Engineer: The target is an Hpt domain protein from Pirellulaceae, the binder a nanobody. Hpt domains are helical modules that relay phosphate groups in bacterial signalling.
Target sequence: MNPTPNSLPDLRQLNQRLALHGVRVQAFLDGLTPRLDQLVRAVAEGNMAEVGRTSHFIHRCCDVYGYDDLAVKAGEVCQAAAACESMEVVGRKVVRLVGAFGRTSEGGQVTMAT
Starting nanobody: QVQLQESGGGLVEAGGSLRLSCLGSGLFFLINAVGWFRQAPGKEREFVASIRLSDGSTNYADSVKGRFTISRDNAKNTVYLQMSSLKPEDTAVYYCAGALTSTYGVWGQGTQVTVSS

Structure prediction before any mutation:
């Protein structure tokens, strides 16, 4: 972004960037839904290795795209799995992550089905 | 590691009442909604009632509205189906099912309800 005081196309350029960001946000959120489903199923099946892999992927994606709250919550799942905490502890962290995703998706015009 | 078990089925005369229970065990907190379904011999399984565990909101098939009530006791990990004004066409195997995500992925073994005329 050029910080020089060229004023005239700024609003148009900003609108274009917001529109492109909105498309990327939608695609990103749509792509997370199956990963969150996979994570919940891994907890239900007792598959801690899969919990670790899937939560790590979600953590990195959220971190890259700037979804800090989601990144923190996904990281907590990954850390709990790596620390061999009980599946009850891990599962409750997964439920918190899923809830936070639902709130974020509603703000991003995507509603996660229940 | 999430399991559902139905109980409370049996034989009852038409016009009678029966309460079914669906007990959750294991990581029941993963279940976001519980539904009751039924299947009569030779017919497809059909939706009866559901309850969302977070807020208690309910939904009923038209055929049971006003006669059946779904409720929950979160402290006991149990969902109930109170059936009243029972009819012979309510005869079926009743299943409880839990939704982990957007679909019902955990199912009980079923309990028989027989309504005699």
């Amino acid at each position: 972004m050029n910080p020089t005081p060229n004023s005239l196309p700024d609003l148009r350029q900003l609108n274009q960037r917001l529109a492109l960001h909105g498309v990327r946000v939608q695609a990103f959120l749509d792509g997370l839904t199956p990963r969150l489903d996979q994570l919940v199923r891994a907890v239900a099946e007792g598959n801690m290795a899969e919990v670790g892999r899937t939560s790590h992927f979600i953590h990195r994606c959220c971190d890259v795209y700037g979804y800090d709250d989601l990144a923190v919550k996904a990281g907590e799942v990954c850390q709990a799995a790596a620390a061999c905490e009980s599946m009850e502890v891990v599962g409750r962290k997964v439920v918190r992550l899923v809830g936070a995703f639902g709130r974020t998706s509603e703000g991003g015009q995507v509603t996660m089905a229940t | 590691q999430v399991q559902l078990q139905e109980s409370g089925g049996g034989l009852v005369e038409a016009g009678g009442s029966l309460r079914l229970s669906c007990l959750g065990s294991g990581l029941f907190f993963l279940i976001n909604a519980v539904g009751w379904f039924r299947q009569a011999p030779g017919k497809e399984r059909e939706f009866v009632a559901s309850i969302r565990l977070s807020d208690g909101s309910t939904n009923y098939a038209d055929s049971v509205k006003g006669r059946f009530t779904i409720s929950r006791d979160n402290a006991k990990n149990t969902v109930y189906l109170q059936m009243s004004s029972l009819k012979p066409e309510d005869t079926a195997v009743y299943y409880c099912a839990g939704a982990l995500t957007s679909t019902y992925g955990v199912w009980g073994q079923g309990t028989q309800v027989t309504v005699s005329s």
How does the starting design sit?

Analyst: Numbering simply runs along each chain. Structures and outcomes alike are computed here, none of them measured in an assay, so whether any design really binds is unknown. In the model, the nanobody lies across the target's helices. In its first CDR, Leu27 rests on target Glu88, Phe29 covers target Glu88, Gly91, Arg92 and Val95, and Leu30 meets target Val43 and Ala44. In its third CDR, Leu100 touches target Ala44, and Thr101 sits against target Asp37 and Val40. At the framework end, the backbone of Gln1 hydrogen-bonds to the backbone of target Ala44. This design is the first incumbent.

Engineer: Start in the third CDR, with threonine 101 to tyrosine. What happens?

Analyst: This mutant comes out far ahead in the prediction and becomes the incumbent. Thr101 reaches only target Asp37 and Val40; Tyr101 lies against target Thr33, Leu36, Asp37 and Val98. The pose shifts too, and the backbone of binder Ser102 gains a hydrogen bond to target Asp37. A likely reason is size: the large aromatic ring can cover more of this mostly greasy patch.

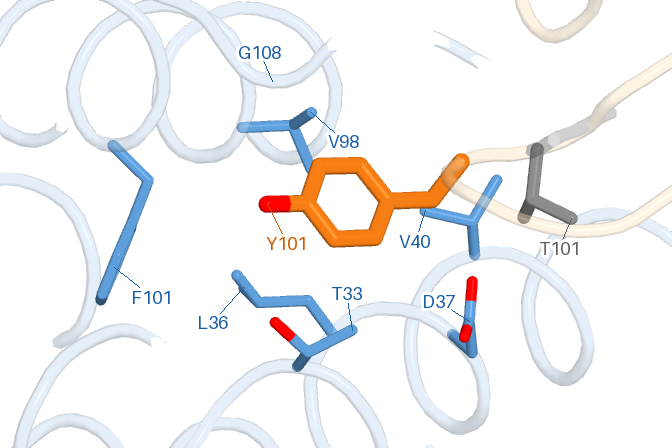
Threonine 101 to tyrosine, old side chain gray and new one orange, with target residues including Thr33, Leu36, Asp37 and Val98 in blue. Only one of the repeated predictions is pictured each time, with dashes for its possible hydrogen bonds; some don't hold up in repeat predictions, and the text doesn't count them.

Engineer: With Tyr101 in place, what about tyrosine 104 to aspartate, in the same loop?

Analyst: It is computed to be strongly unfavorable, so the incumbent stays. Tyr104 has only light contact with target Thr111, Ala113 and Thr114, and the model gives no reliable placement for Asp104. The contacts therefore explain little, though swapping an aromatic ring for a small charged group is a drastic change.

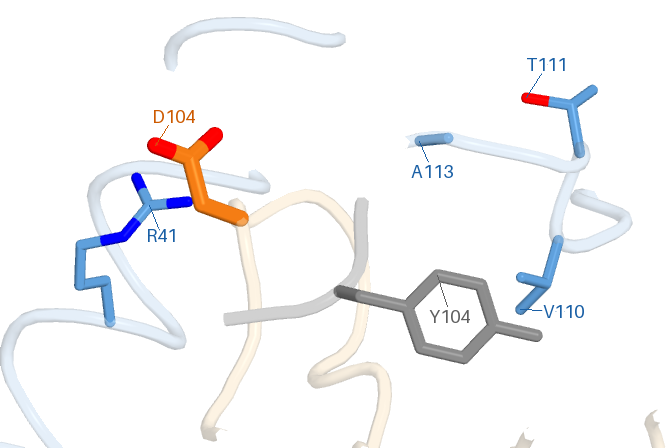
Tyrosine 104 to aspartate, laid onto the earlier design's pose, near target Arg41, Val110, Thr111 and Ala113.

Engineer: And in the first CDR, leucine 30 to threonine?

Analyst: The predicted effect is negative, and large; the replacement is dropped. In the incumbent, Leu30 nestles against target Val40, Val43, Ala44 and Gly91. Thr30 has no trustworthy modelled position. Threonine is smaller and more polar, which probably suits such a greasy surface less well.

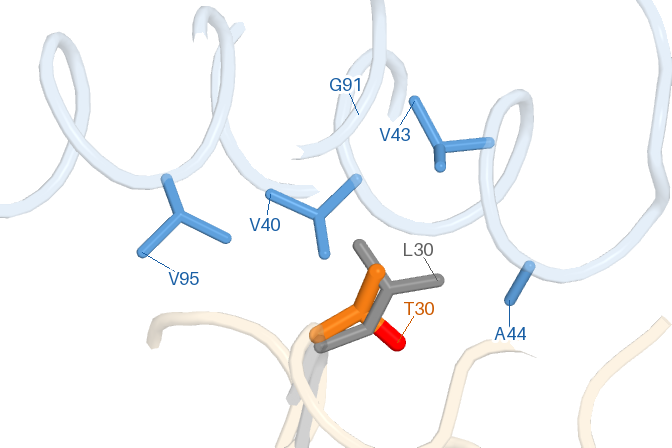
Leucine 30 to threonine, with target Val40, Val43, Ala44, Gly91 and Val95.

Engineer: Next, a double mutant in that loop: leucine 27 to glycine with leucine 30 to isoleucine.

Analyst: It underperforms the incumbent in silico by a wide margin. Leu27 touches target Met87 and Glu88; Gly27, with no side chain to offer, holds nothing steadily. Ile30 keeps target Val40 and Val43 but loses Ala44 and Gly91. Binder Gln1 also loses its backbone hydrogen bond to target Ala44 and its contact with Gly46. The two replacements arrive together, so the blame can't be divided.

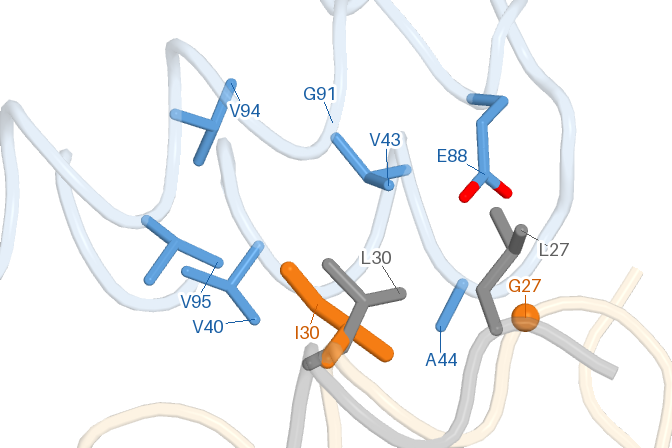
Leucine 27 to glycine and leucine 30 to isoleucine, with target residues including Val40, Val43, Ala44, Glu88 and Gly91.

Engineer: Back to the third CDR: tyrosine 104 to aspartate, now paired with glycine 105 to threonine?

Analyst: This pair scores far below the incumbent. Neither new side chain is placed reliably, and Gly105 has no steady target contact to lose. Aspartate 104 alone fares similarly, so what the threonine contributes remains unclear.

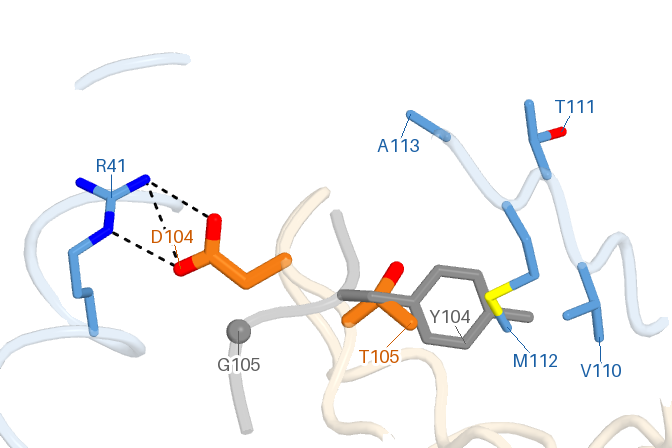
Tyrosine 104 to aspartate and glycine 105 to threonine, near target Arg41, Val110, Thr111, Met112 and Ala113.

Engineer: What if tyrosine 104 to aspartate comes with alanine 99 to glutamine instead?

Analyst: Again the mutant falls far behind in the prediction, despite some new contacts. Gln99 settles on target Val110, which Ala99 only grazes, and Asp104 forms a salt bridge with target Arg41. Binder Thr103 also gains a hydrogen bond to target Asp37. However, the pose shifts: Tyr101 leaves target Thr33, the Ser102 backbone loses its bond to target Asp37, and Gln1 loses target Gly46. The new charge pair apparently doesn't repay those losses.

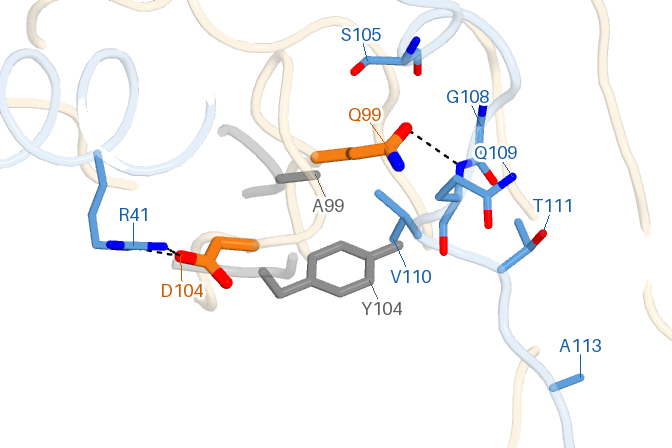
Alanine 99 to glutamine and tyrosine 104 to aspartate, with target residues including Arg41 and Val110.

Engineer: Try a gentler change in the first CDR: leucine 27 to isoleucine.

Analyst: That is computed to be unfavorable, and the incumbent stands. Leu27 touches target Met87 and Glu88, whereas Ile27 keeps only Met87. Both side chains are greasy and equal in size, so the different branching may be what costs the contact.

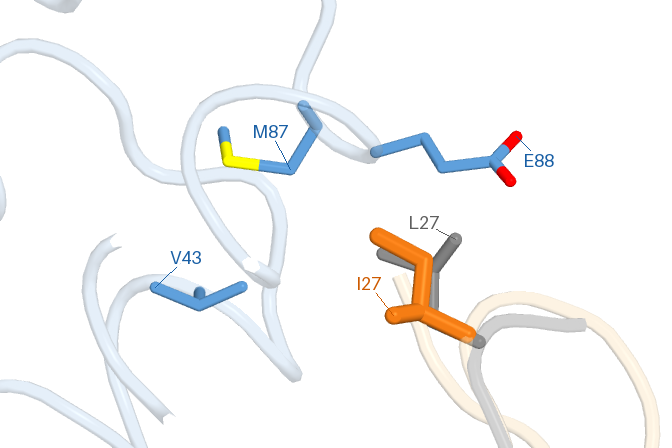
Leucine 27 to isoleucine, with target Val43, Met87 and Glu88.

Engineer: Tyrosine helps at 101 in the model. What does serine 102 to tyrosine do next door?

Analyst: It scores below the incumbent. Ser102 hydrogen-bonds to target Asp37 through both its backbone and its side chain. Tyr102 keeps the backbone bond and reaches target Thr33 and Gly108, but the side-chain bond goes. Binder Thr103 now touches target Asp37 as well. The extra bulk seems not to make up for the small polar group.

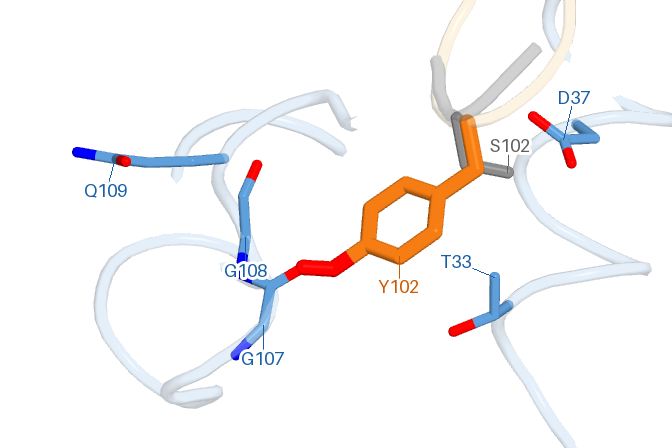
Serine 102 to tyrosine, with target Thr33, Asp37, Gly107, Gly108 and Gln109.

Engineer: Now a pair spanning two loops: asparagine 32 to phenylalanine in the first CDR, and alanine 99 to glutamine in the third.

Analyst: The double mutant outperforms the incumbent in silico, by a plain margin, and takes its place with both replacements. The contacts don't explain why. Asn32 and Ala99 each brush target Val110, while Phe32 and Gln99 have no steady target contact. The pose shifts, and binder Leu100 even loses target Ala44. Nor can the gain be credited to either replacement alone.

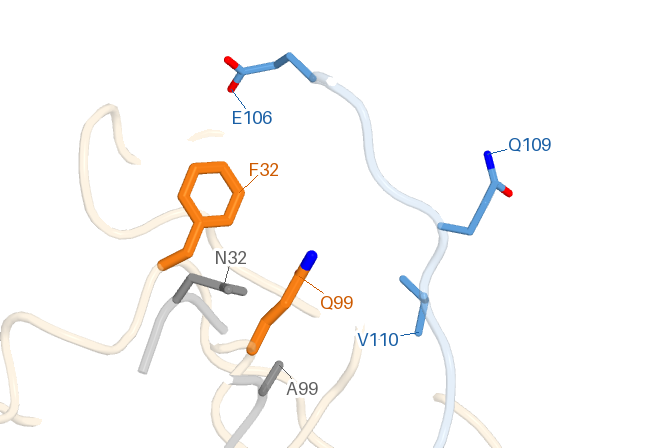
Asparagine 32 to phenylalanine and alanine 99 to glutamine, near target Glu106, Gln109 and Val110.

Engineer: Does tyrosine 104 to aspartate behave differently in this new incumbent?

Analyst: No, the predicted effect is still strongly negative. Tyr104 has no steady target contact here, and Asp104 again lacks a reliable placement. With no direct contact lost, the cause stays open.

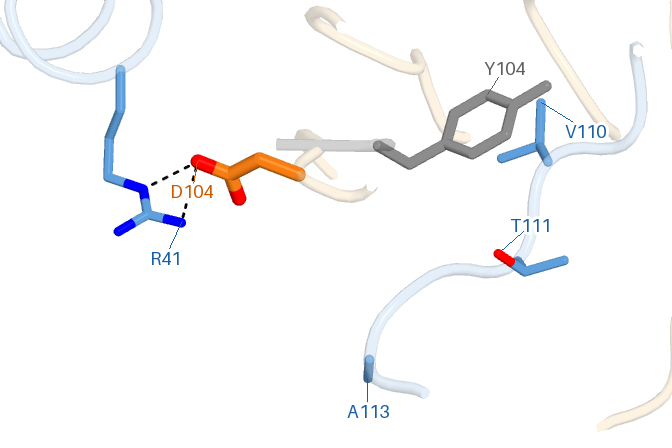
Tyrosine 104 to aspartate in the newer design, near target Arg41, Val110, Thr111 and Ala113.

Engineer: And tyrosine 104 to aspartate together with glycine 105 to threonine, on this same incumbent?

Analyst: Far behind once more. Asp104 does form a salt bridge with target Arg41, and Thr105 grazes target Ala113. In the shifted pose, binder Leu27 gains target Val43, Phe32 gains Val110 and Phe37 gains Thr114. Against that, Gln1 loses its side-chain contacts with target Ala44, Gly46 and Met87. As before, pairing opposite charges doesn't appear to be enough.

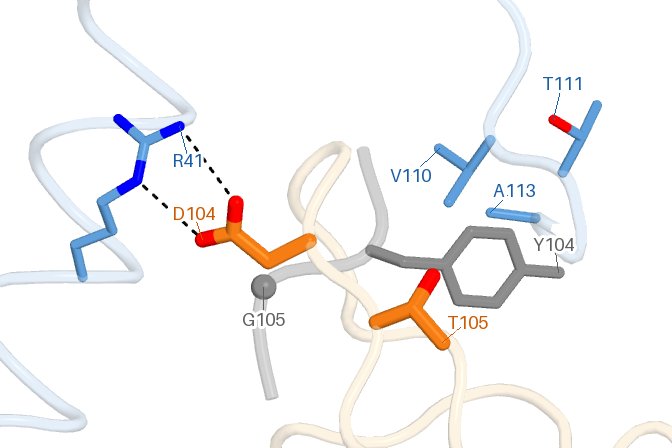
Tyrosine 104 to aspartate and glycine 105 to threonine in the newer design, with target Arg41, Val110, Thr111 and Ala113.

Engineer: What about serine 50 to methionine, in the second CDR, with glycine 105 to threonine?

Analyst: This mutant underperforms in silico, though less severely. None of the four side chains, old or new, touches the target steadily, so any effect is indirect. The pose shifts: binder Tyr101 gains target Val40 and Thr103 gains hydrogen bonds to target Asp37, while Gln1 loses its contacts with target Ala44, Gly46 and Met87. The two replacements can't be separated.

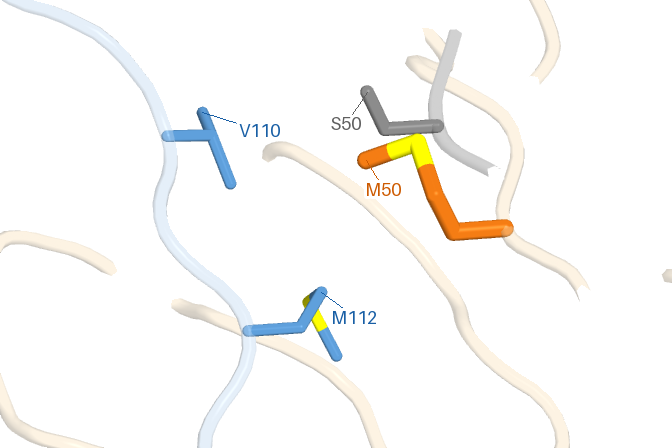
Serine 50 to methionine, near target Val110 and Met112.

Engineer: Then phenylalanine 32 to glycine with tyrosine 101 to threonine?

Analyst: The pair is computed to be strongly unfavorable. Thr101 touches target Asp37 and Val40, giving up Thr33, Leu36 and Val98, and Gln1 again loses target Ala44, Gly46 and Met87. Position 32 has no steady contact either way. The smaller residue at 101 probably covers too little, but the share due to Gly32 is unknown.

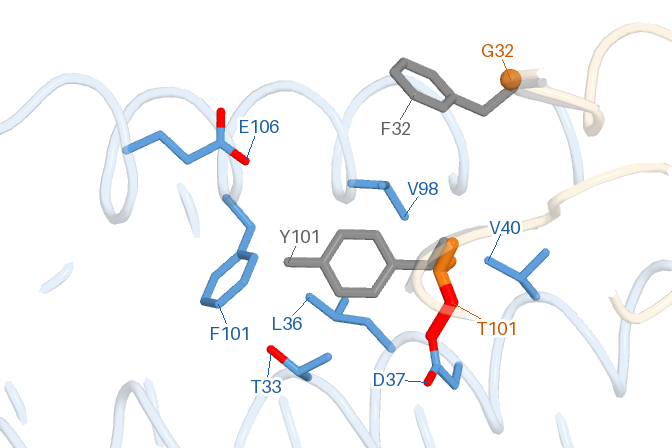
Phenylalanine 32 to glycine and tyrosine 101 to threonine, with target residues including Thr33, Leu36, Asp37, Val40 and Val98.

Engineer: Leucine 100 to arginine, in the third CDR?

Analyst: It scores far below the incumbent. Leu100 rests on target Val40 and Arg41; Arg100 gets no dependable placement. A positive charge beside target Arg41 would likely be repelled.

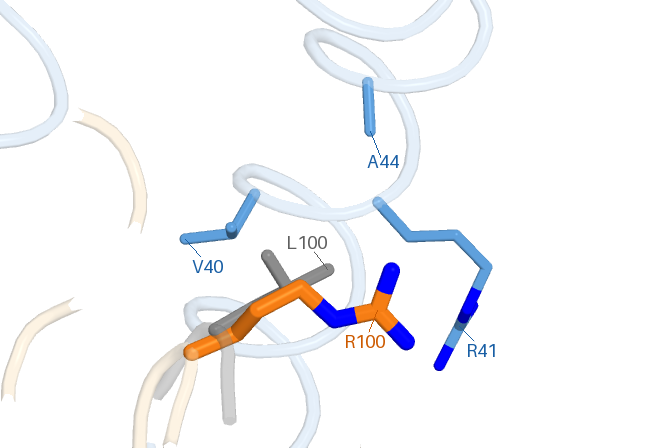
Leucine 100 to arginine, with target Val40, Arg41 and Ala44.

Engineer: Threonine 103 to asparagine?

Analyst: It comes out level in the prediction, so the incumbent is kept. Thr103 only skims target Asp37, while Asn103 hydrogen-bonds to it. Meanwhile binder Leu100 loses target Arg41, which may offset the gain.

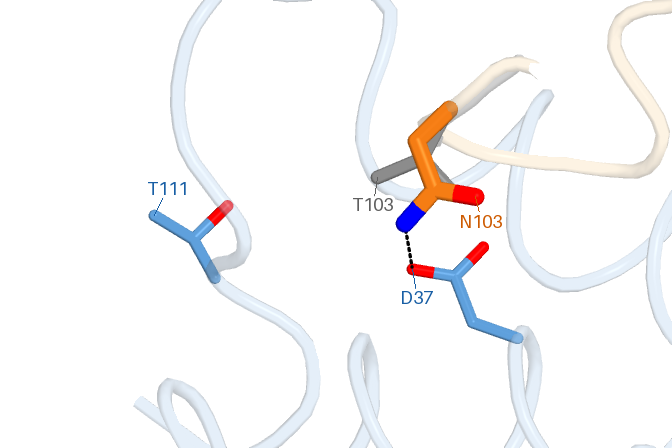
Threonine 103 to asparagine, with target Asp37 and Thr111.

Engineer: And phenylalanine 32 to leucine?

Analyst: No real difference is predicted, and Phe32 stays. Neither side chain holds the target steadily. Binder Leu30 gains target Val40, and Gln1 loses its side-chain contact with Ala44. A greasy residue of either shape seems acceptable here.

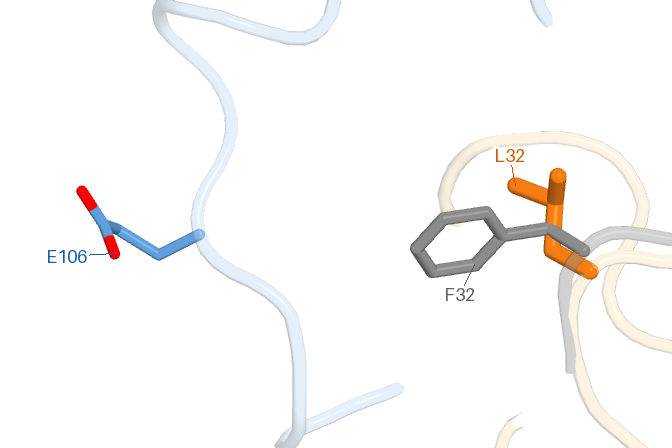
Phenylalanine 32 to leucine, near target Glu106.

Engineer: Arginine 52 to tyrosine, in the second CDR?

Analyst: That one falls behind in the prediction. Neither Arg52 nor Tyr52 makes steady target contact, and the one listed change is a gain, binder Phe32 touching target Val98. The contacts leave the result unexplained.

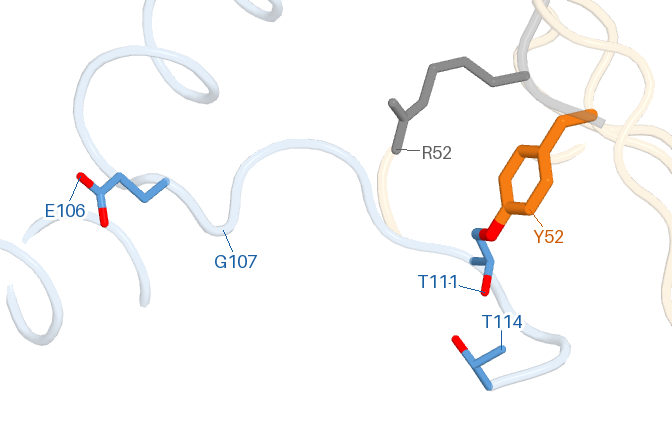
Arginine 52 to tyrosine, near target Glu106, Gly107, Thr111 and Thr114.

Engineer: So which design ends up best?

Analyst: The incumbent carrying Phe32, Gln99 and Tyr101. It is predicted to be far better than the start, with moderate confidence in its modelled interface.
Final nanobody: QVQLQESGGGLVEAGGSLRLSCLGSGLFFLIFAVGWFRQAPGKEREFVASIRLSDGSTNYADSVKGRFTISRDNAKNTVYLQMSSLKPEDTAVYYCAGQLYSTYGVWGQGTQVTVSS

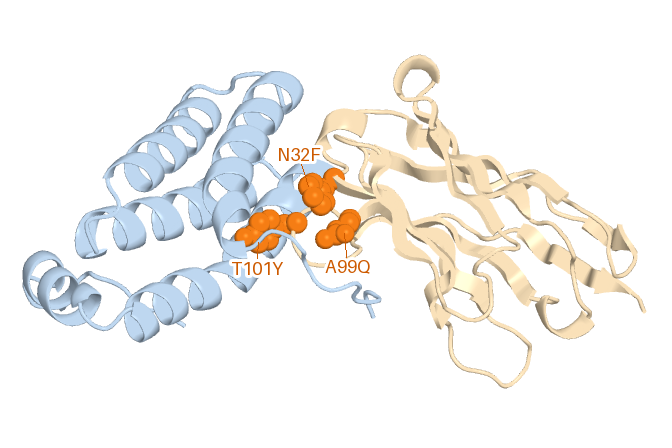
The whole final complex, target pale blue and binder pale orange, with the side chains that differ from the start as orange spheres.

Engineer: What does this target want from a binder?

Analyst: The predictions favor a greasy surface with one well-placed polar contact. At binder position 101, a large aromatic suits target Thr33, Leu36, Asp37 and Val98; tyrosine is clearly preferred to threonine. Beside it, a small polar serine at 102 serves target Asp37 better than tyrosine does. Position 100 favors leucine over arginine near target Val40 and Arg41.

In the first CDR, leucine looks best at 27, against target Met87 and Glu88, and at 30, against Val43, Ala44 and Gly91. Isoleucine at 30 is tested only alongside Gly27, so its own cost is uncertain. Phe29 covers target Glu88, Gly91, Arg92 and Val95, while the backbones of Gln1 and Val2 bond to that of Ala44; none of these three is ever replaced.

Avoid aspartate at 104: it falls far behind alone and in every combination, even when it pairs with target Arg41. Away from the contacts, Arg52 is better left than changed to tyrosine, and position 103 tolerates asparagine. Phe32 and Gln99 help as a pair, for reasons the contacts don't show.